# Design review: a minibinder against bacterial putative redox-active disulfide protein 2

This site on putative redox-active disulfide protein 2 poses a mixed chemical problem. A binder has to cover a largely nonpolar helical patch while offering hydrogen-bond partners to the backbone and hydroxyl groups of the neighbouring loops.

Target sequence: MLFKKKARCNGASEQGESKIEEKGIYVLGSGCAKCNSLEENVKEALACLNIKEEVKHIRDFTLIAAMGVMTTPALVIDNKVVSYGKVLTTDECVQLIKNSRG

Starting binder, 91 residues: GSVENLVKRKGNYLYWGIKLKIGDEETFFLMRIRPKSKSKKRQKLIYRWVYNMSMIEVKEIKKILDKGLYKEAKRRIFKFIREVKRFVLNN

Co-folded model of the target and the binder:
């Protein structure tokens, strides 16, 4: 009998390797409405925290897959995937940014 | 809606995915694998992982896609499973 395993959160590849090495805040996805909504919410969260930092948008699917992301949109903060497959609220973004930067 | 294949070989990795477009929404379903290994045991584990992950994705996309788009996405996922089998087990 073949065994079946559920995917781990970031287990999209056999051997993970980060392709986004520069620290920063990145939204990953194709640039659709969900990706734009996530980016807007992240920008609002940064404003709430009084942080002046550019939100970068990565659309290259090979870079996205290299981070171990299976579904988009995703959020990367300082080399870590902190969310994928959903549009975070501004409050969720505030908490994730605080946890990563603080 | 539509389904578009995304495939690229770069270094020792195979990047595969589909881009699903449903109205104004787009999303990726992506995998990155290292298809070659010296170990036959590891090769079988790679294939089994791809198969298992693909079956999970087929279940999830069935929940969100209309019947026609689901059939097309499923067909492309199974084509990918066959390509991985060829890369991993027959080489």
């Amino acid at each position: 009998m073949l065994f079946k395993k559920k995917a781990r959160c970031n287990g999209a590849s056999e051997q993970g390797e980060s392709k986004i090495e520069e620290k920063g805040i990145y939204v990953l996805g194709s640039g659709c409405a969900k990706c734009n909504s996530l980016e807007e919410n992240v920008k609002e969260a940064l404003a709430c925290l009084n942080i002046k930092e550019e939100v970068k948008h990565i659309r290259d699917f090979t870079l996205i897959a290299a981070m171990g992301v299976m579904t988009t949109p995703a959020l990367v903060i300082d080399n870590k995937v902190v969310s994928y497959g959903k549009v975070l609220t501004t409050d969720e973004c505030v908490q994730l940014i605080k946890n990563s930067r603080g | 809606g539509s389904v578009e294949n995304l495939v690229k070989r770069k270094g020792n990795y195979l990047y595969w995915g589909i881009k699903l477009k449903i109205g104004d929404e787009e999303t990726f379903f992506l995998m990155r694998i290292r298809p070659k290994s010296k170990s036959k045991k590891r090769q079988k584990l790679i294939y089994r992982w791809v198969y298992n992950m693909s079956m999970i994705e087929v279940k999830e996309i069935k929940k969100i896609l209309d019947k026609g788009l689901y059939k097309e996405a499923k067909r492309r996922i199974f084509k990918f499973i066959r390509e991985v089998k060829r890369f991993v087990l027959n080489n």

All structures and outcomes here are computed predictions, with no binding measurements behind them.

The binder's third strand initially runs along target Met70 to Thr72, while its first two strands meet the target helix at Phe61, Thr62 and Ala65. Each variant makes one substitution in the working design, meaning the best sequence so far.

## Leu6→Ala

Leu6→Ala is predicted to make the binder less potent than the starting design. On the first strand, Leu6 rests against target Phe61, whereas the alanine variant cannot be placed reliably. A lone methyl group probably falls short of the ring, and leucine stays.

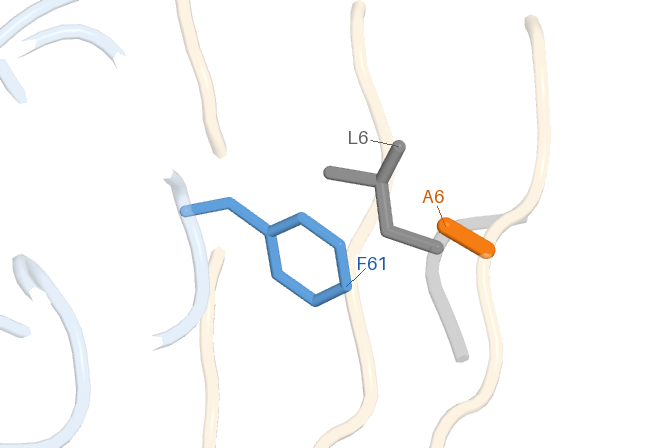
Leu6→Ala beside target Phe61, with the old side chain in gray, the new one in orange and the target in blue. Only one of the repeated predictions is pictured each time, with dashes for its possible hydrogen bonds; a bond that most other predictions lack is treated as absent in the text.

## Arg32→Phe

With Arg32→Phe, modelled affinity is neither gained nor lost. The third-strand arginine lies against target Ala65 and Ala66, while phenylalanine meets target Glu17 in a shifted pose. Among other changes, binder Glu25 gains a salt bridge to target Lys34, but hydrogen bonds to the target backbone disappear. These changes may cancel, and arginine is retained.

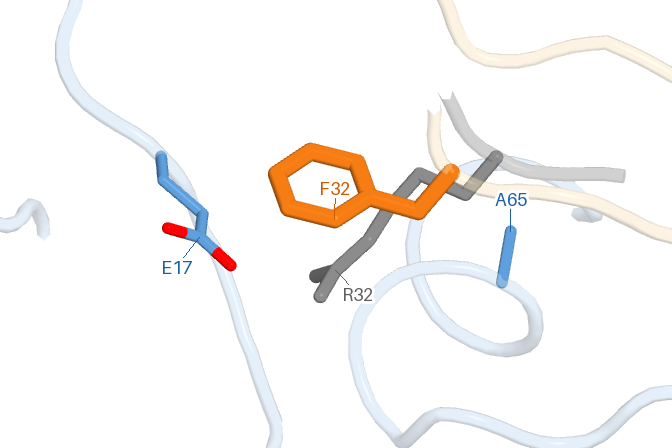
Arg32→Phe near target Glu17 and Ala65, with the old binder laid onto the new pose.

## Phe28→His

With Phe28→His installed, the design is expected to be an inferior binder. From the third strand, Phe28 touches target Gly29, Ser30, Phe61, Ile64 and Thr72. Histidine leaves the binding pose uncertain, perhaps because its polar ring is costly to bury in these partly nonpolar surroundings. It is not kept.

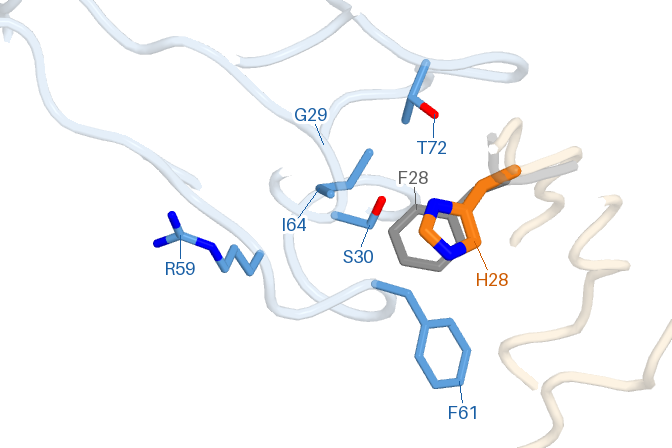
Phe28→His among target Gly29, Ser30, Arg59, Phe61, Ile64 and Thr72.

## Phe28→Thr

Phe28→Thr renders the binder less potent in the prediction. No dependable arrangement replaces the phenylalanine contacts. Threonine generally suits strands, but it is plausibly too short and polar for this spot, so the working design is unchanged.

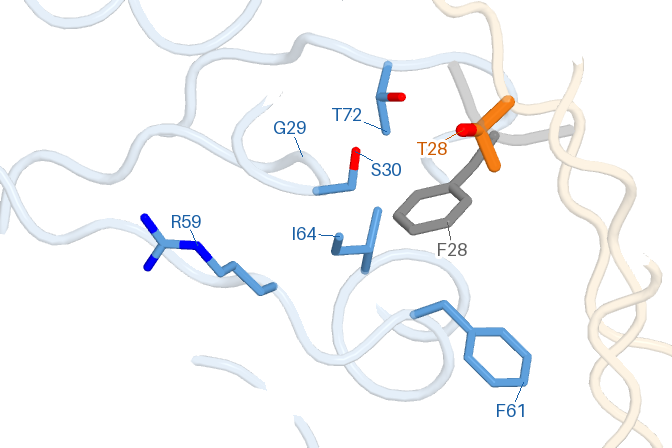
Phe28→Thr among target Gly29, Ser30, Arg59, Phe61, Ile64 and Thr72.

## Tyr70→Arg

As a result of Tyr70→Arg, computed affinity is lost. Tyr70 sits in the binder's second helix and has no consistent target contact, yet the arginine variant lacks a well-defined pose. The contacts do not explain this result. Tyrosine stays.

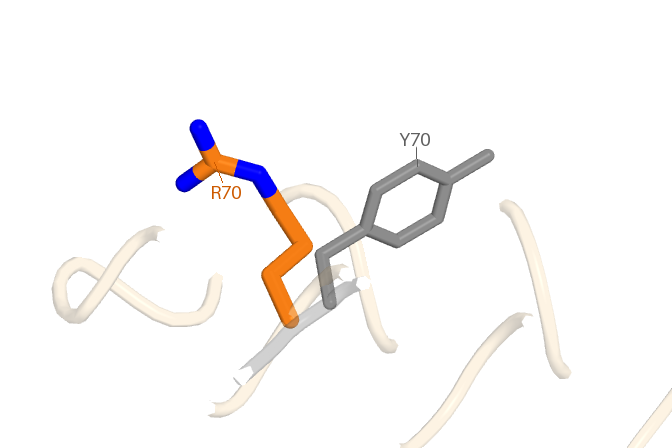
Tyr70→Arg, with no target residue close enough to be drawn.

## Leu6→Met

With Leu6→Met in place, the model predicts an inferior binder. Leucine's contact with target Phe61 again gives way to an uncertain pose. Since both alanine and methionine fare worse, leucine's branched bulk may matter beyond simple hydrophobicity, and it is retained.

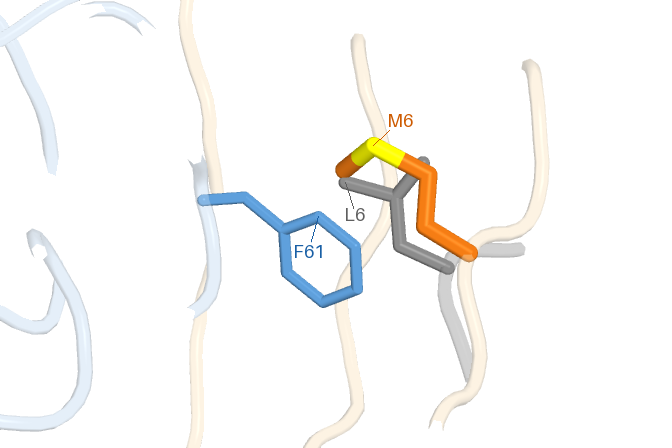
Leu6→Met beside target Phe61.

## Asn52→Leu

Asn52→Leu is expected to leave the binder less potent. Asn52, in the binder's first helix, only grazes target Phe3, and the leucine variant has no reliable placement. So faint a contact offers little explanation for the loss. The substitution is dropped.

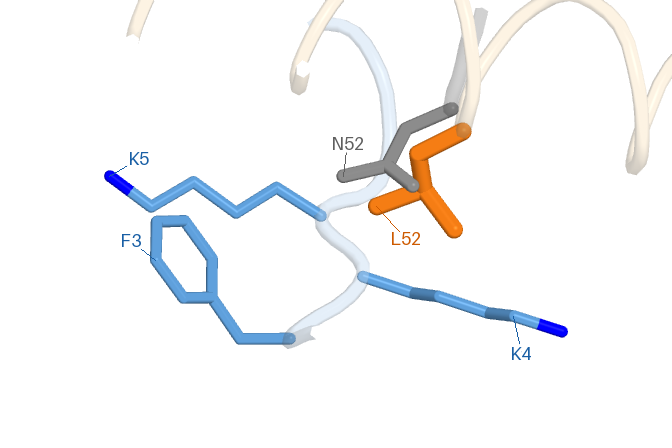
Asn52→Leu near target Phe3, Lys4 and Lys5, with the variant laid onto the earlier design's pose.

## Arg34→Glu

Following Arg34→Glu, predicted affinity is about unchanged. This binder loop residue brushes target Glu14 as arginine, and target Gly11 and Ala12 as glutamate. Neither engages firmly, which may be why reversing the charge matters so little. Arginine remains.

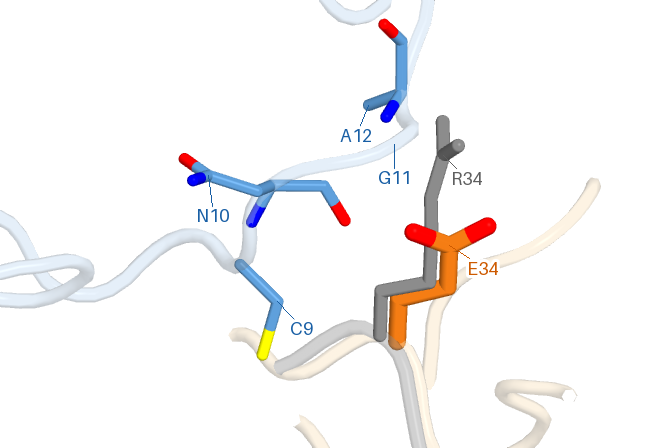
Arg34→Glu near target Cys9, Asn10, Gly11 and Ala12, with the old binder laid onto the new pose.

## Phe28→Met

With Phe28→Met installed, the design is predicted to be a far superior binder. Methionine keeps the contacts with target Gly29, Ser30 and Thr72, gives up those with target Phe61 and Ile64, and adds a backbone-to-backbone hydrogen bond with target Thr72. As the pose shifts, binder Tyr15 reaches target Ala66, while binder Glu25 and Thr27 lose hydrogen bonds to target Lys34 and Thr72, respectively.

A flexible nonpolar chain may let the strand settle against the target backbone more comfortably than a rigid ring does, without the polarity of histidine or threonine. This variant becomes the working design.

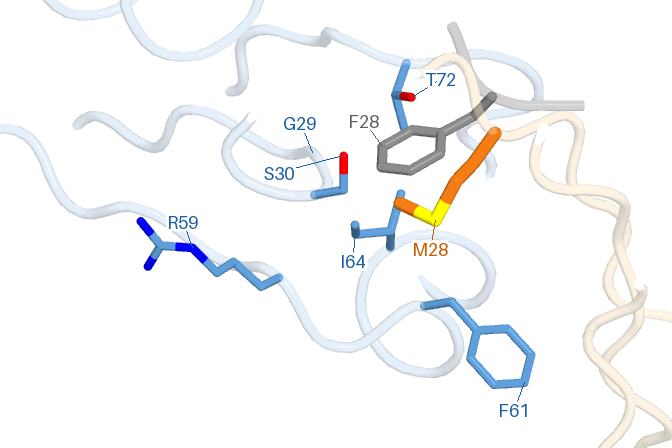
Phe28→Met among target Gly29, Ser30, Arg59, Phe61, Ile64 and Thr72, with the old binder laid onto the new pose.

## Val7→Gln

Val7→Gln is modelled as making the binder more potent than the working design. Both side chains only skim target Phe61 from the first strand. Nearby, binder Tyr15 trades contact with target Ala65 for target Phe61, so the benefit may be indirect. Glutamine is carried forward with Met28.

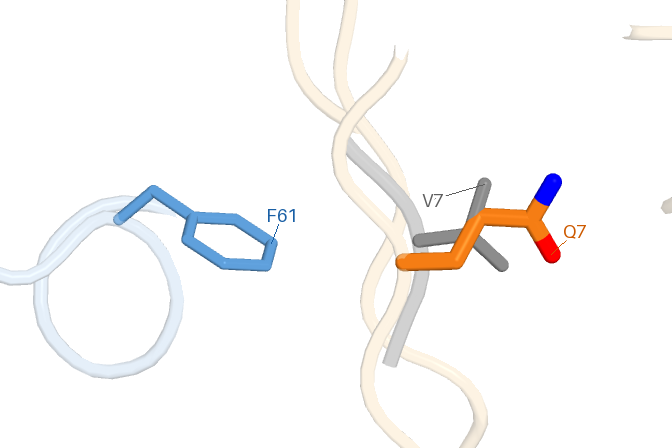
Val7→Gln beside target Phe61.

## Tyr15→Phe

Tyr15→Phe brings neither gain nor loss in computed affinity. Either ring on the second strand lies against target Phe61, Thr62 and Ala66, suggesting that the hydroxyl adds little in this design. Tyrosine stays.

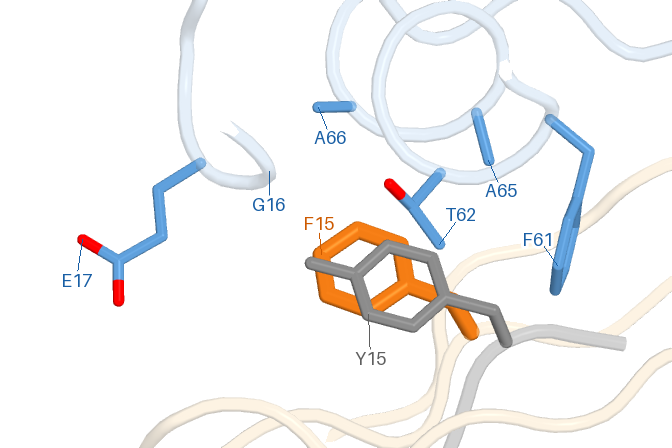
Tyr15→Phe with target Gly16, Glu17, Phe61, Thr62, Ala65 and Ala66.

## Leu30→Val

With Leu30→Val, the design is expected to prove an inferior binder. Valine preserves this third-strand position's packing against target Phe61, Ile64 and Ala65 and its backbone hydrogen bond with target Met70. It even adds packing against that methionine, and binder Met28 gains a backbone hydrogen bond to target Thr71.

The contacts alone do not account for the loss, though the shorter side chain may fill the space less well. Leucine is retained.

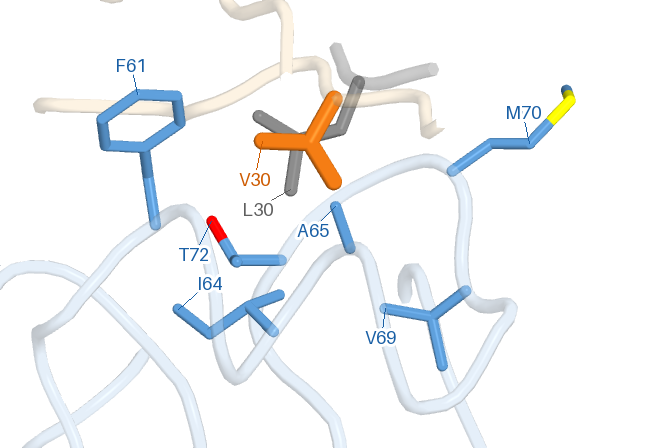
Leu30→Val among target Phe61, Ile64, Ala65, Val69, Met70 and Thr72.

## Glu26→Thr

Glu26→Thr is predicted to leave the binder about equally potent. This third-strand position still touches target Ser30 and Cys32 but loses its hydrogen bond to the serine. Binder Arg32 exchanges contact with target Ala66 for a salt bridge to target Glu17, possibly compensating, and binder Tyr15 leaves target Phe61. Threonine is not adopted.

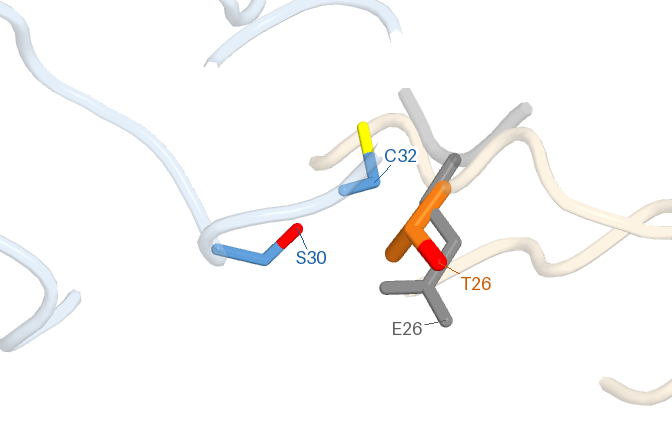
Glu26→Thr beside target Ser30 and Cys32.

## Glu26→Asp

After Glu26→Asp, modelled affinity holds roughly level. The shorter acid keeps the hydrogen bond to target Ser30 and the contact with target Cys32, but no longer packs against the serine. Binder Thr27 gains a hydrogen bond to target Lys34, while binder Tyr15 loses target Phe61. The exchange appears even, and glutamate stays.

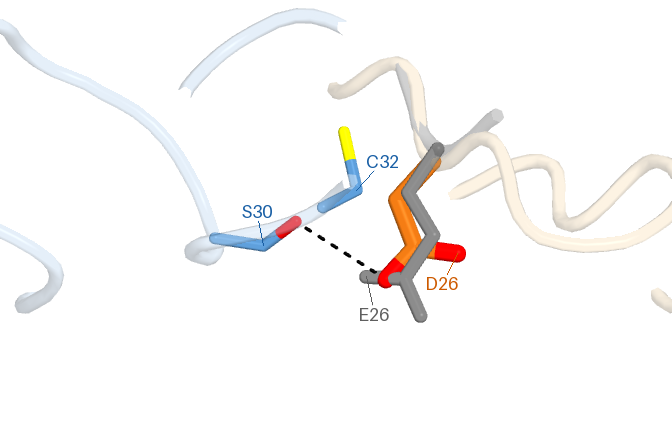
Glu26→Asp beside target Ser30 and Cys32.

## Arg32→Asn

With Arg32→Asn installed, the prediction is for an equivalent binder. A hydrogen bond to the backbone of target Ala65 replaces packing against target Ala66, and binder Tyr15 loses touch with target Phe61. The position seems to accept quite different chemistries. The working design keeps arginine.

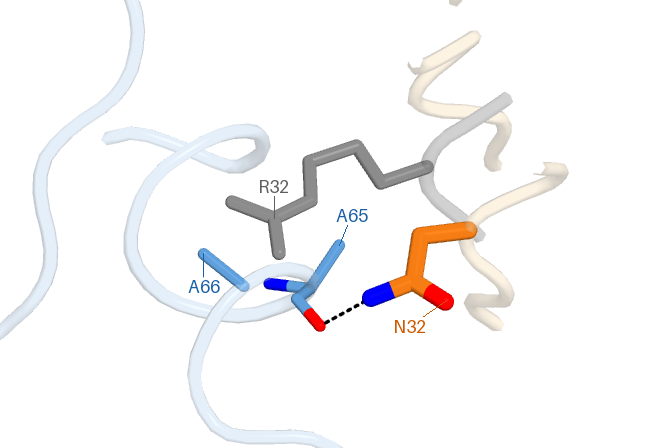
Arg32→Asn beside target Ala65 and Ala66.

## Glu26→Ser

Glu26→Ser is expected to yield a binder of similar potency. Serine retains the hydrogen bond to target Ser30 but sheds the packing against target Ser30 and Cys32, and binder Tyr15 again parts from target Phe61. Neither length nor charge appears essential here, and glutamate remains.

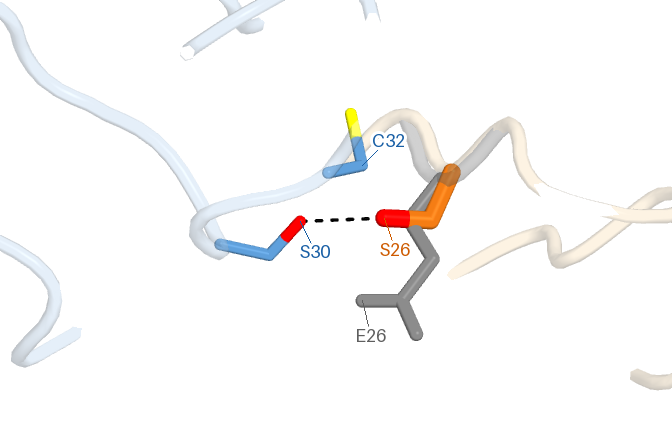
Glu26→Ser beside target Ser30 and Cys32.

## Tyr13→Met

As a result of Tyr13→Met, predicted affinity is gained. The second-strand tyrosine leans on target Glu17, which methionine hardly reaches. Binder Lys10 now meets target Thr62, and binder Arg32 both packs against target Ala65 and hydrogen-bonds to its backbone, although binder Tyr15 loses target Phe61. Removing the bulky ring may help neighbouring side chains settle onto the target helix. Methionine is kept.

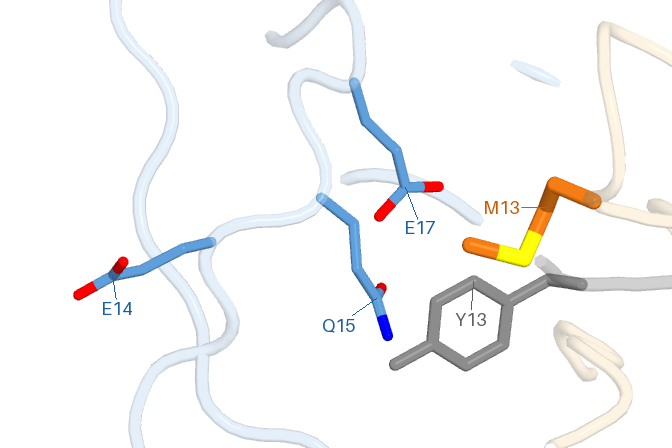
Tyr13→Met near target Glu14, Gln15 and Glu17.

## Val7→Gln + Tyr13→Met + Phe28→Met

The best design overall combines these substitutions and is predicted to bind far better than the start, with Phe28→Met giving the largest step.

Final sequence: GSVENLQKRKGNMLYWGIKLKIGDEETMFLMRIRPKSKSKKRQKLIYRWVYNMSMIEVKEIKKILDKGLYKEAKRRIFKFIREVKRFVLNN

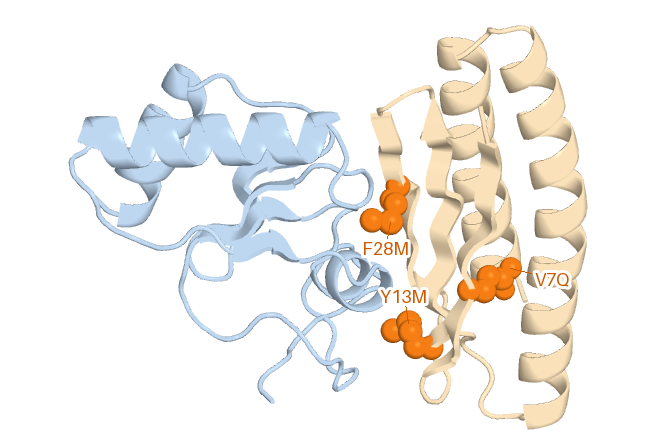
The whole final complex, with the target in pale blue, the binder in pale orange and the side chains that differ from the start as orange spheres.

## What this target wants from a binder

The predictions favor an interface built on the binder's third strand, with the backbones of positions 28 and 30 hydrogen-bonded to target Thr72 and Met70. Position 28 does best with flexible, nonpolar methionine, and worse with histidine or threonine than with phenylalanine. Leucine is preferred at binder positions 6 and 30, both against target Phe61. The models argue against alanine or methionine at 6 and valine at 30.

Around this core, they favor binder Gln7 and Met13, apparently for indirect effects, and accept either tyrosine or phenylalanine at 15 against the target helix. Binder positions 26, 32 and 34 tolerate every replacement tried, so their charges seem individually dispensable. Arginine at binder position 70 and leucine at 52 are best avoided, since both lower the starting design's predicted affinity from positions with little or no target contact.